Sequence variants of a minibinder against a DinB-like domain

The target was a DinB-like domain-containing protein from Flavobacteriales.

Target sequence: MKEVFVLYRKLRERQLKLLNSFTPEELAIIPAGFKNNILWNLAHCVVTQQLYCYGNSGLPTHISAEFTERYRKGTVPDGHIPTQEEINEVKTLLISTVTQLETDYNEGIFQHYNHYVTGIEYELNNIEEAIYFNISHEGVHLGSVLALKCAISQHKRA

Starting binder sequence: SRLEEELERAAREVEEAYERGELTVKLLAKLFEAFFDVAEHESAPVFFEMREKLLKLFEKIASDSSSSN

Computed backbone of the complex, before any changes:
């Protein structure tokens, strides 16, 4: 698992670098053909990790209910420009949640994992499977952020 | 395109290694870098097609692991 957390930290660090490179206005843009924005993709990774690793282990998450409801699966951004406080919250959580997950995993706090069956196919049986799933999921969302970056750079306002 | 073919090859390598119980962090990193190249250099429709293929791969891996212990 040590090598898995090296990859997870690298993904999160790259996500943070990308987040730091955009204005609040750019973070909110939903280009043609896309259903969400850069900020949503990054915050969604945090929410999904917390729900699948902590929620499905019967443990408290390290994020607020408000943050969860803003970015969980099934939400869409409405085009509002995020406040600096909202951006700073995501910046902090990108790093703190991967750091805390590694610490908690190594301390062995994940003693029980609830079977989670979606209506179609997902069943995760233990914390290691949840971590592998989240790394895969966050790689896909990082690709979406890179595609959003390219689409935004082609958008110019006169 | 070359980038699409490289990504499809990397995805096949990940799937085959998973089926043998040999999936490594290095293979995942290779897959991600190929996907990021598509995201950075291909059109949005191509990116969406490749993203869909990756999502299906990861859904298959998660579903297979849940079917037996």
């Amino acid at each position: 698992m040590k090598e898995v957390f090296v990859l997870y930290r690298k993904l999160r660090e790259r996500q943070l670098k990308l987040l730091n490179s955009f204005t609040p206005e750019e973070l909110a843009i939903i280009p043609a053909g896309f259903k969400n924005n850069i900020l949503w993709n990054l915050a969604h990774c945090v929410v999904t990790q917390q729900l699948y690793c902590y929620g499905n282990s019967g443990l408290p998450t390290h994020i607020s209910a408000e943050f969860t409801e803003r970015y969980r699966k099934g939400t869409v951004p409405d085009g509002h420009i995020p406040t600096q406080e909202e951006i700073n919250e995501v910046k902090t959580l990108l790093i703190s949640t991967v750091t805390q997950l590694e610490t908690d995993y190594n301390e062995g706090i994940f003693q029980h994992y609830n079977h989670y069956v979606t209506g179609i196919e997902y069943e995760l049986n233990n914390i290691e499977e949840a971590i592998y799933f989240n790394i895969s999921h966050e790689g896909v969302h990082l690709g979406s952020v890179l595609a959003l970056k390219c689409a935004i750079s082609q958008h110019k306002r006169a | 395109s070359r980038l699409e073919e490289e990504l499809e090859r990397a995805a096949r390598e990940v799937e085959e290694a998973y089926e043998r119980g040999e999936l490594t962090v290095k293979l995942l990193a290779k897959l991600f870098e190929a996907f990021f190249d598509v995201a950075e250099h291909e059109s949005a429709p191509v990116f969406f097609e490749m993203r869909e293929k990756l999502l299906k791969l990861f859904e298959k891996i998660a579903s297979d692991s849940s079917s037996s212990n």

All structures and effects reported here came from computational prediction rather than measurement, and real binding may differ.

The first candidate carried E59W and S66R and was a better predicted binder than the starting design. In the binder's third helix, Glu59 had lain near the like charge of target Glu121, whereas Trp59 rested against target Tyr122, Leu124 and Phe133. Loop residue 66 exchanged its contacts with target Glu123 for Asn125 and Glu129. Less negative charge plausibly suited this acidic patch, although neither change could be credited alone. This candidate became the template, the best design so far, on which further changes were made.

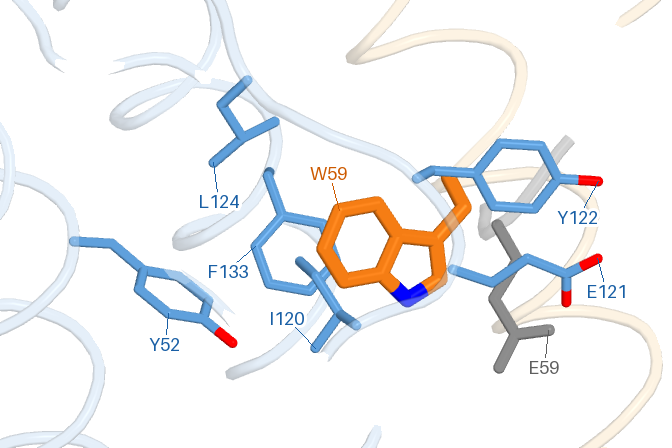
E59W near target Glu121, Tyr122, Leu124 and Phe133, with the old side chain gray, the new one orange and target residues blue. Only one of the repeated predictions is pictured each time, with dashes for its possible hydrogen bonds; the text goes by what most predictions agree on, which may be fewer bonds.

With F47V and F48L, predicted binding was greatly reduced. Binder Phe47 had covered target Gly143, Ser144 and Ala147, but valine reached only Ala147, and Leu48 merely grazed the target loop at Gly33 and Phe34. The smaller side chains apparently could not span the surface covered by the two rings.

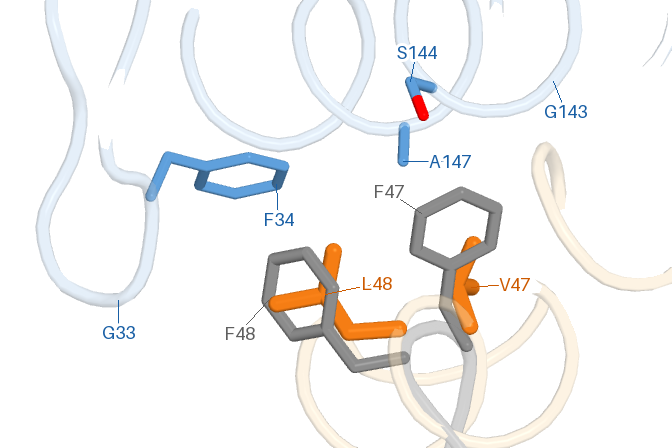
F47V and F48L with target Gly33, Phe34, Gly143, Ser144 and Ala147.

Combining L28K, F32I, E33A and R66K gave a much poorer predicted binder, which could not be placed reliably on the target. In the template's second helix, Leu28 and Phe32 met nonpolar target residues including Leu7, Leu11 and Ile135, while Glu33 formed a salt bridge with target Arg14. Disturbing any of these could have contributed.

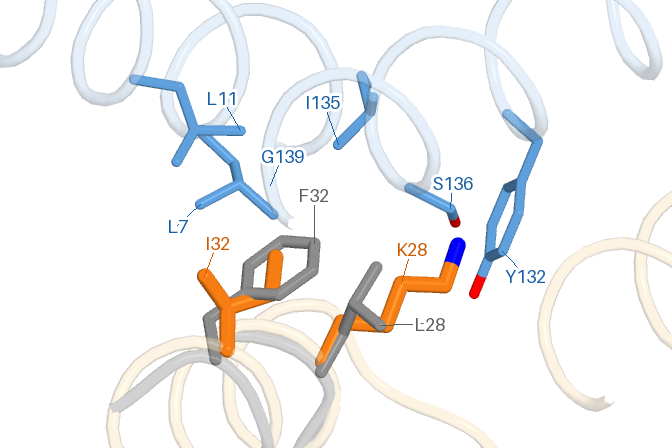
F32I and L28K, laid onto the template's pose, near target Leu7, Leu11, Tyr132 and Ile135.

The changes E33A, F48L, R51K and W59A left predicted binding essentially unchanged, and the template was kept. The salt bridge to target Arg14 disappeared and contact with target Gly33 and Phe34 faded. Binder Lys51 preserved arginine's contacts with target Val140 and Ser144, and Ala59 still met target Tyr122. Gains and losses may have cancelled.

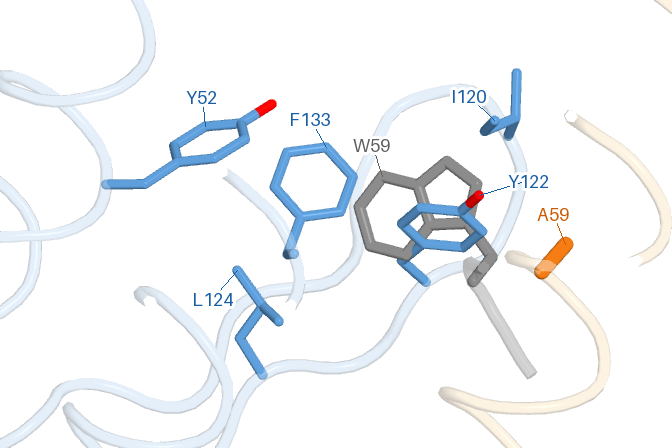
W59A beside target Tyr122, Leu124 and Phe133.

On its own, E33L was predicted to weaken binding. Leucine only brushed target Arg14 and could not replace the charge pairing of glutamate, suggesting that the salt bridge was useful.

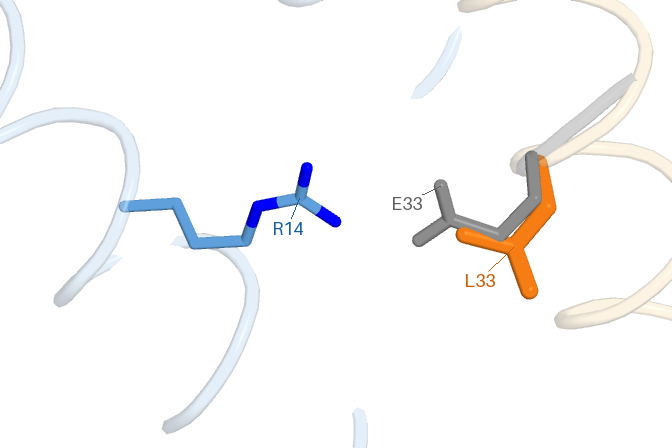
E33L opposite target Arg14.

After S63G, predicted binding was about the same, and the change was not retained. Binder Ser63 had only skimmed the target around Tyr122 and Glu123, so its side chain probably contributed little.

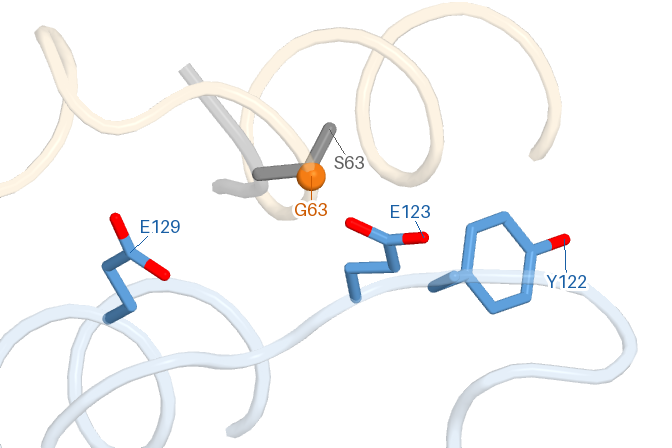
S63G with target Tyr122, Glu123 and Glu129.

When W59A was made alone, predicted binding was improved. Alanine gave up tryptophan's packing against target Tyr122, Leu124 and Phe133, keeping only glancing contact with Ile120 and Tyr122. Elsewhere, binder Phe36 gained target Leu11 and Gly139, and binder Ala39 gained target Leu146, although binder Arg51 lost its hydrogen bond to target Ser144. Removing the bulky ring may have let the second helix settle more closely. This candidate became the template.

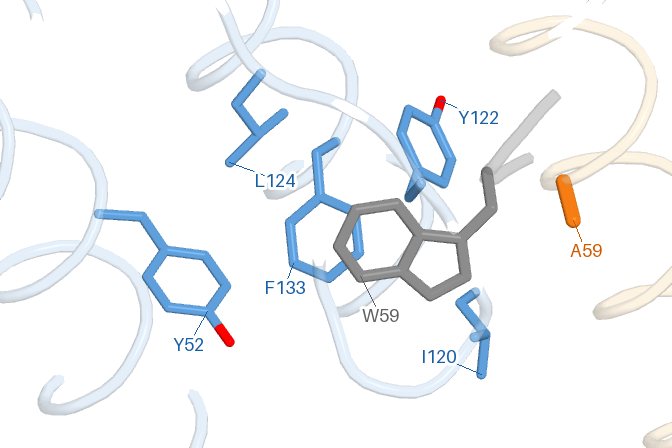
W59A among target Ile120, Tyr122, Leu124 and Phe133.

The F58E candidate was a far poorer predicted binder. Binder Phe58 had lain against target Ser136 and Val140. Glutamate formed hydrogen bonds to target Tyr122 and Ser136 but lost Val140, and these polar contacts apparently did not repay the loss of nonpolar packing.

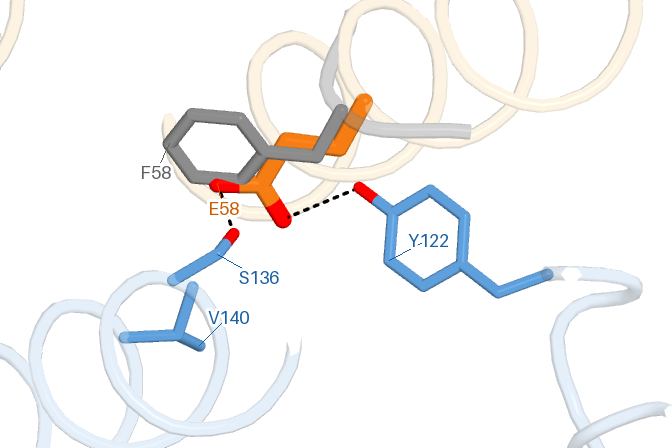
F58E with target Tyr122, Ser136 and Val140.

F32R was predicted to weaken binding severely. Binder Phe32 had occupied a patch formed by target Leu11, Ile135, Ser136 and Gly139, whereas arginine made only marginal contact with target Leu7. Binder Val25, Leu28 and Phe36 also lost contacts, as though a charge in this mostly nonpolar site had unseated part of the helix.

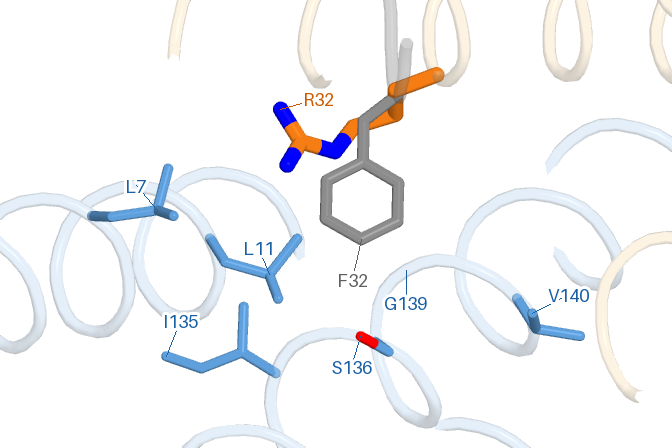
F32R near target Leu7, Leu11, Ile135, Ser136 and Gly139.

F36E sharply reduced predicted binding and left no dependable model of the complex. The ring of binder Phe36 had lain over target Gly139 and Gly143, bordered by Leu11, Arg14, Leu142 and Leu146. Glutamate was presumably too polar for this hollow, despite the nearby arginine.

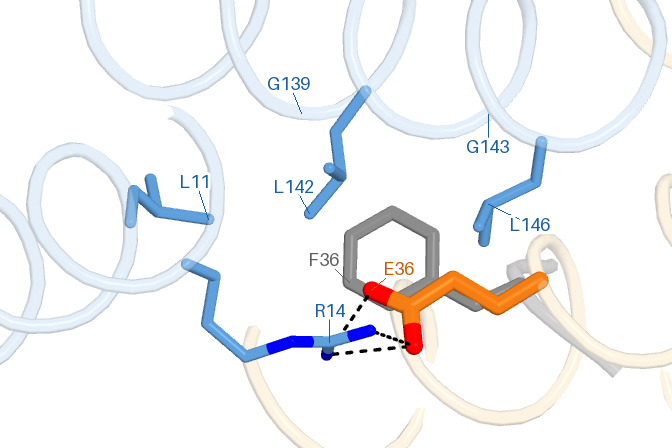
F36E among target Leu11, Arg14, Gly139, Leu142, Gly143 and Leu146.

Pairing F48L with R66D produced a poorer predicted binder. Leu48 again withdrew from the target loop at Gly33 and Phe34. In the current template, Arg66 formed salt bridges with target Glu123 and Glu129; aspartate hydrogen-bonded to target Asn125 but brought a like charge close to Glu123. Either change could have been responsible.

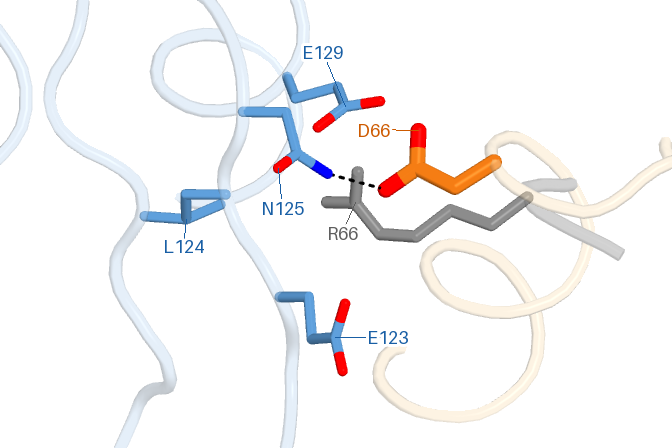
R66D beside target Glu123, Asn125 and Glu129.

With F35N, predicted binding was greatly reduced, and the binder's position became uncertain. Binder Phe35 had covered target Val140 and Gly143. Glycine leaves an open patch on a helix that a flat ring can fill, a role for which the short, polar asparagine seemed ill suited.

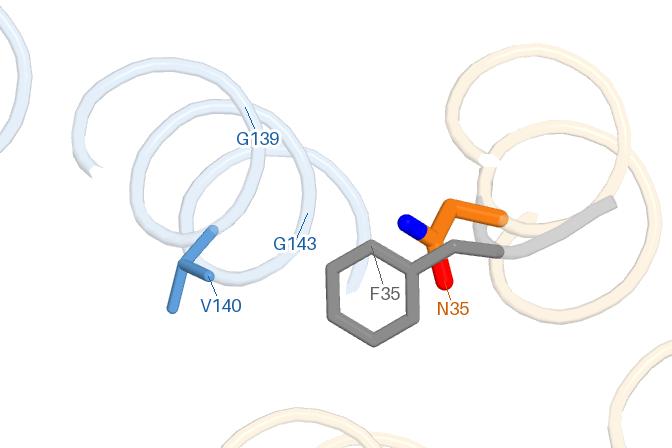
F35N with target Gly139, Val140 and Gly143.

R51Y made a much poorer predicted binder, with no reliable docked arrangement. Binder Arg51 had leaned on target Val140. Since lysine had kept that contact in an earlier candidate, the site may accommodate a flexible, positively charged chain more readily than a rigid ring.

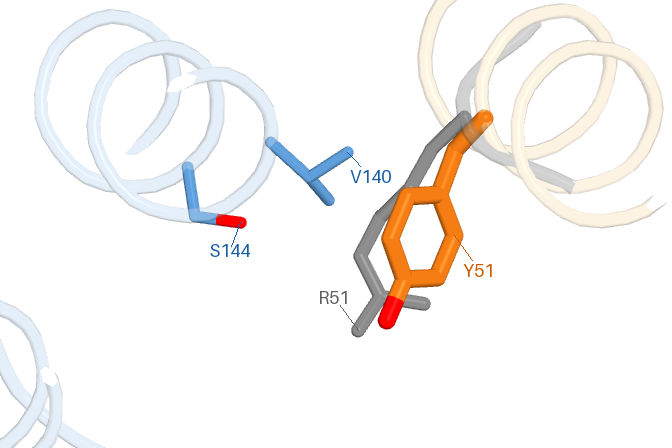
R51Y, laid onto the template's pose, near target Val140 and Ser144.

Together, E33A, H41K, A59E and R66D were predicted to weaken binding substantially. The salt bridge to target Arg14 was lost, and binder Glu59 and Asp66 faced like charges at target Glu121 and Glu123, respectively. Binder residue 41 made no lasting contact in either form. Accumulated electrostatic penalties were a likely explanation.

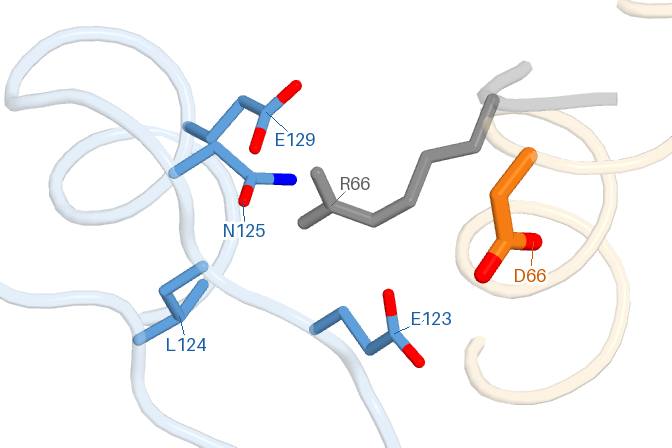
R66D near target Glu123, Leu124, Asn125 and Glu129.

The candidate bearing F35V and E42D was a far poorer predicted binder and could not be docked with confidence. Binder Glu42 had scarcely reached target Cys150, so losing the Phe35 ring from target Val140 and Gly143 was the likelier cause, though it was not isolated here. If so, a small nonpolar side chain was also insufficient at that position.

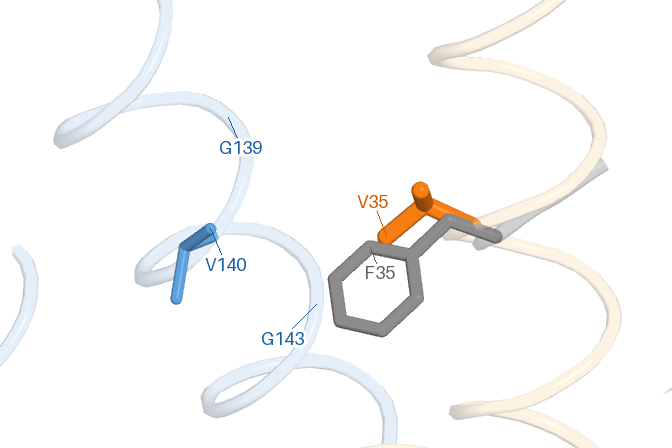
F35V beside target Gly139, Val140 and Gly143.

Predicted binding was strongly reduced by L28V, F36V, E40Y and F48W, and the modelled complex was unreliable. In the template, Leu28 met target Leu7, Phe36 filled the hollow beside target Leu142, Glu40 touched target Leu146, and Phe48 met the target's Phe34 loop. With all these sites altered, the loss could not be apportioned.

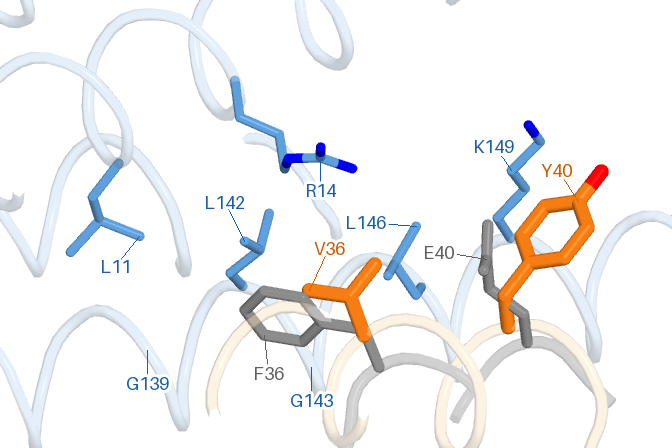
F36V and E40Y with target Leu11, Arg14, Leu142, Leu146 and Lys149.

The set E5R, A11M, Y18A and R66S was predicted to strengthen binding and was carried forward. Binder positions 5, 11 and 18, in the first helix, had no persistent target contact before or after. Ser66 gave up the salt bridges to target Glu123 and Glu129, while binder Leu54 gained target Val140 and binder Ala39 lost target Leu146. These contacts did not readily explain the improvement.

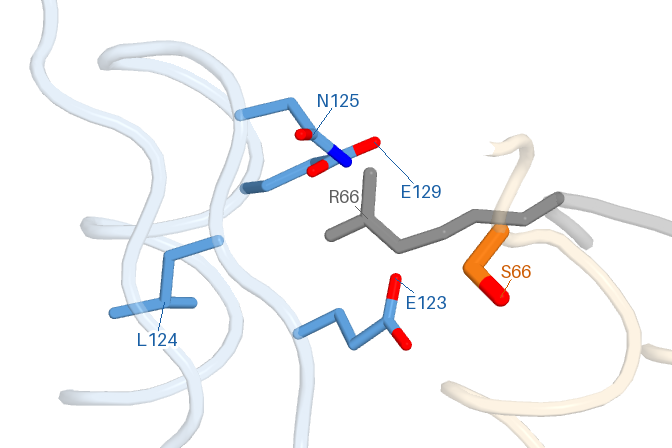
R66S beside target Glu123, Asn125 and Glu129.

Introducing L28M, F32L, F35Q and A44S yielded a much poorer predicted binder with no well-defined placement. The template's Leu28 and Ala44 had touched target Leu7 and Phe34, respectively, and its Phe32 and Phe35 had lain along the target helix from Ile135 to Gly143. Loss of both rings was a plausible cause, given the earlier single changes at those positions.

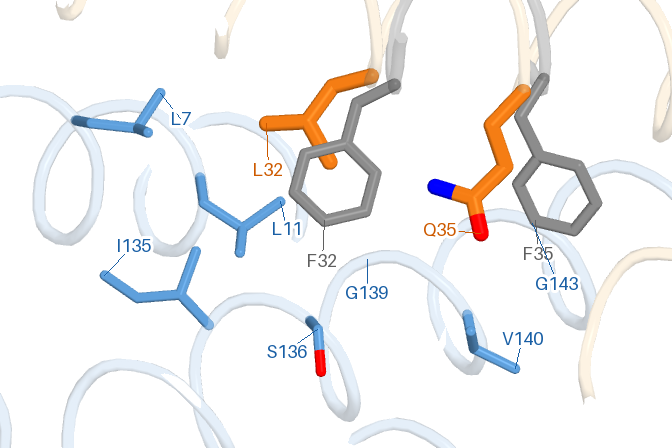
F32L and F35Q with target Leu11, Ile135, Gly139, Val140 and Gly143.

The best design overall was the candidate made with E5R, A11M, Y18A and R66S. It was a far better predicted binder than the starting design, with a confidently modelled interface. Because position 66 had returned to serine, its net changes were E5R, A11M, Y18A and E59A.

Final binder sequence: SRLERELERAMREVEEAAERGELTVKLLAKLFEAFFDVAEHESAPVFFEMREKLLKLFAKIASDSSSSN

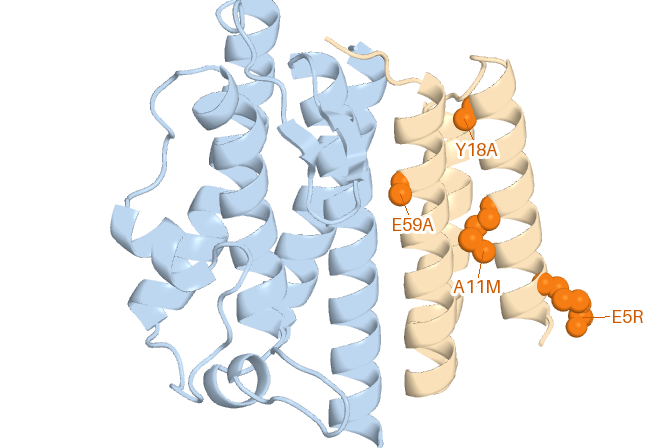
The final complex, with the target pale blue, the binder pale orange and side chains that differ from the start shown as orange spheres.

Overall, the predictions favored a binder that laid aromatic rings from its second and third helices along the target helix bearing Gly139, Val140 and Gly143. Binder Phe32, Phe35, Phe36 and Phe58 carried this interface, and a polar or charged replacement at any one greatly reduced predicted binding. Rings also appeared preferable to smaller nonpolar side chains at binder positions 47 and 48, although that evidence came from combined changes. Around this core, the predictions favored binder Glu33 opposite target Arg14, a long, flexible side chain such as arginine at binder position 51, and a small, neutral one at 59. Binder position 66 did not need a salt bridge. The features they disfavored in the binder were smaller or more polar core residues, tyrosine at 51 and, probably, acidic residues at 59 and 66 facing target Glu121 and Glu123.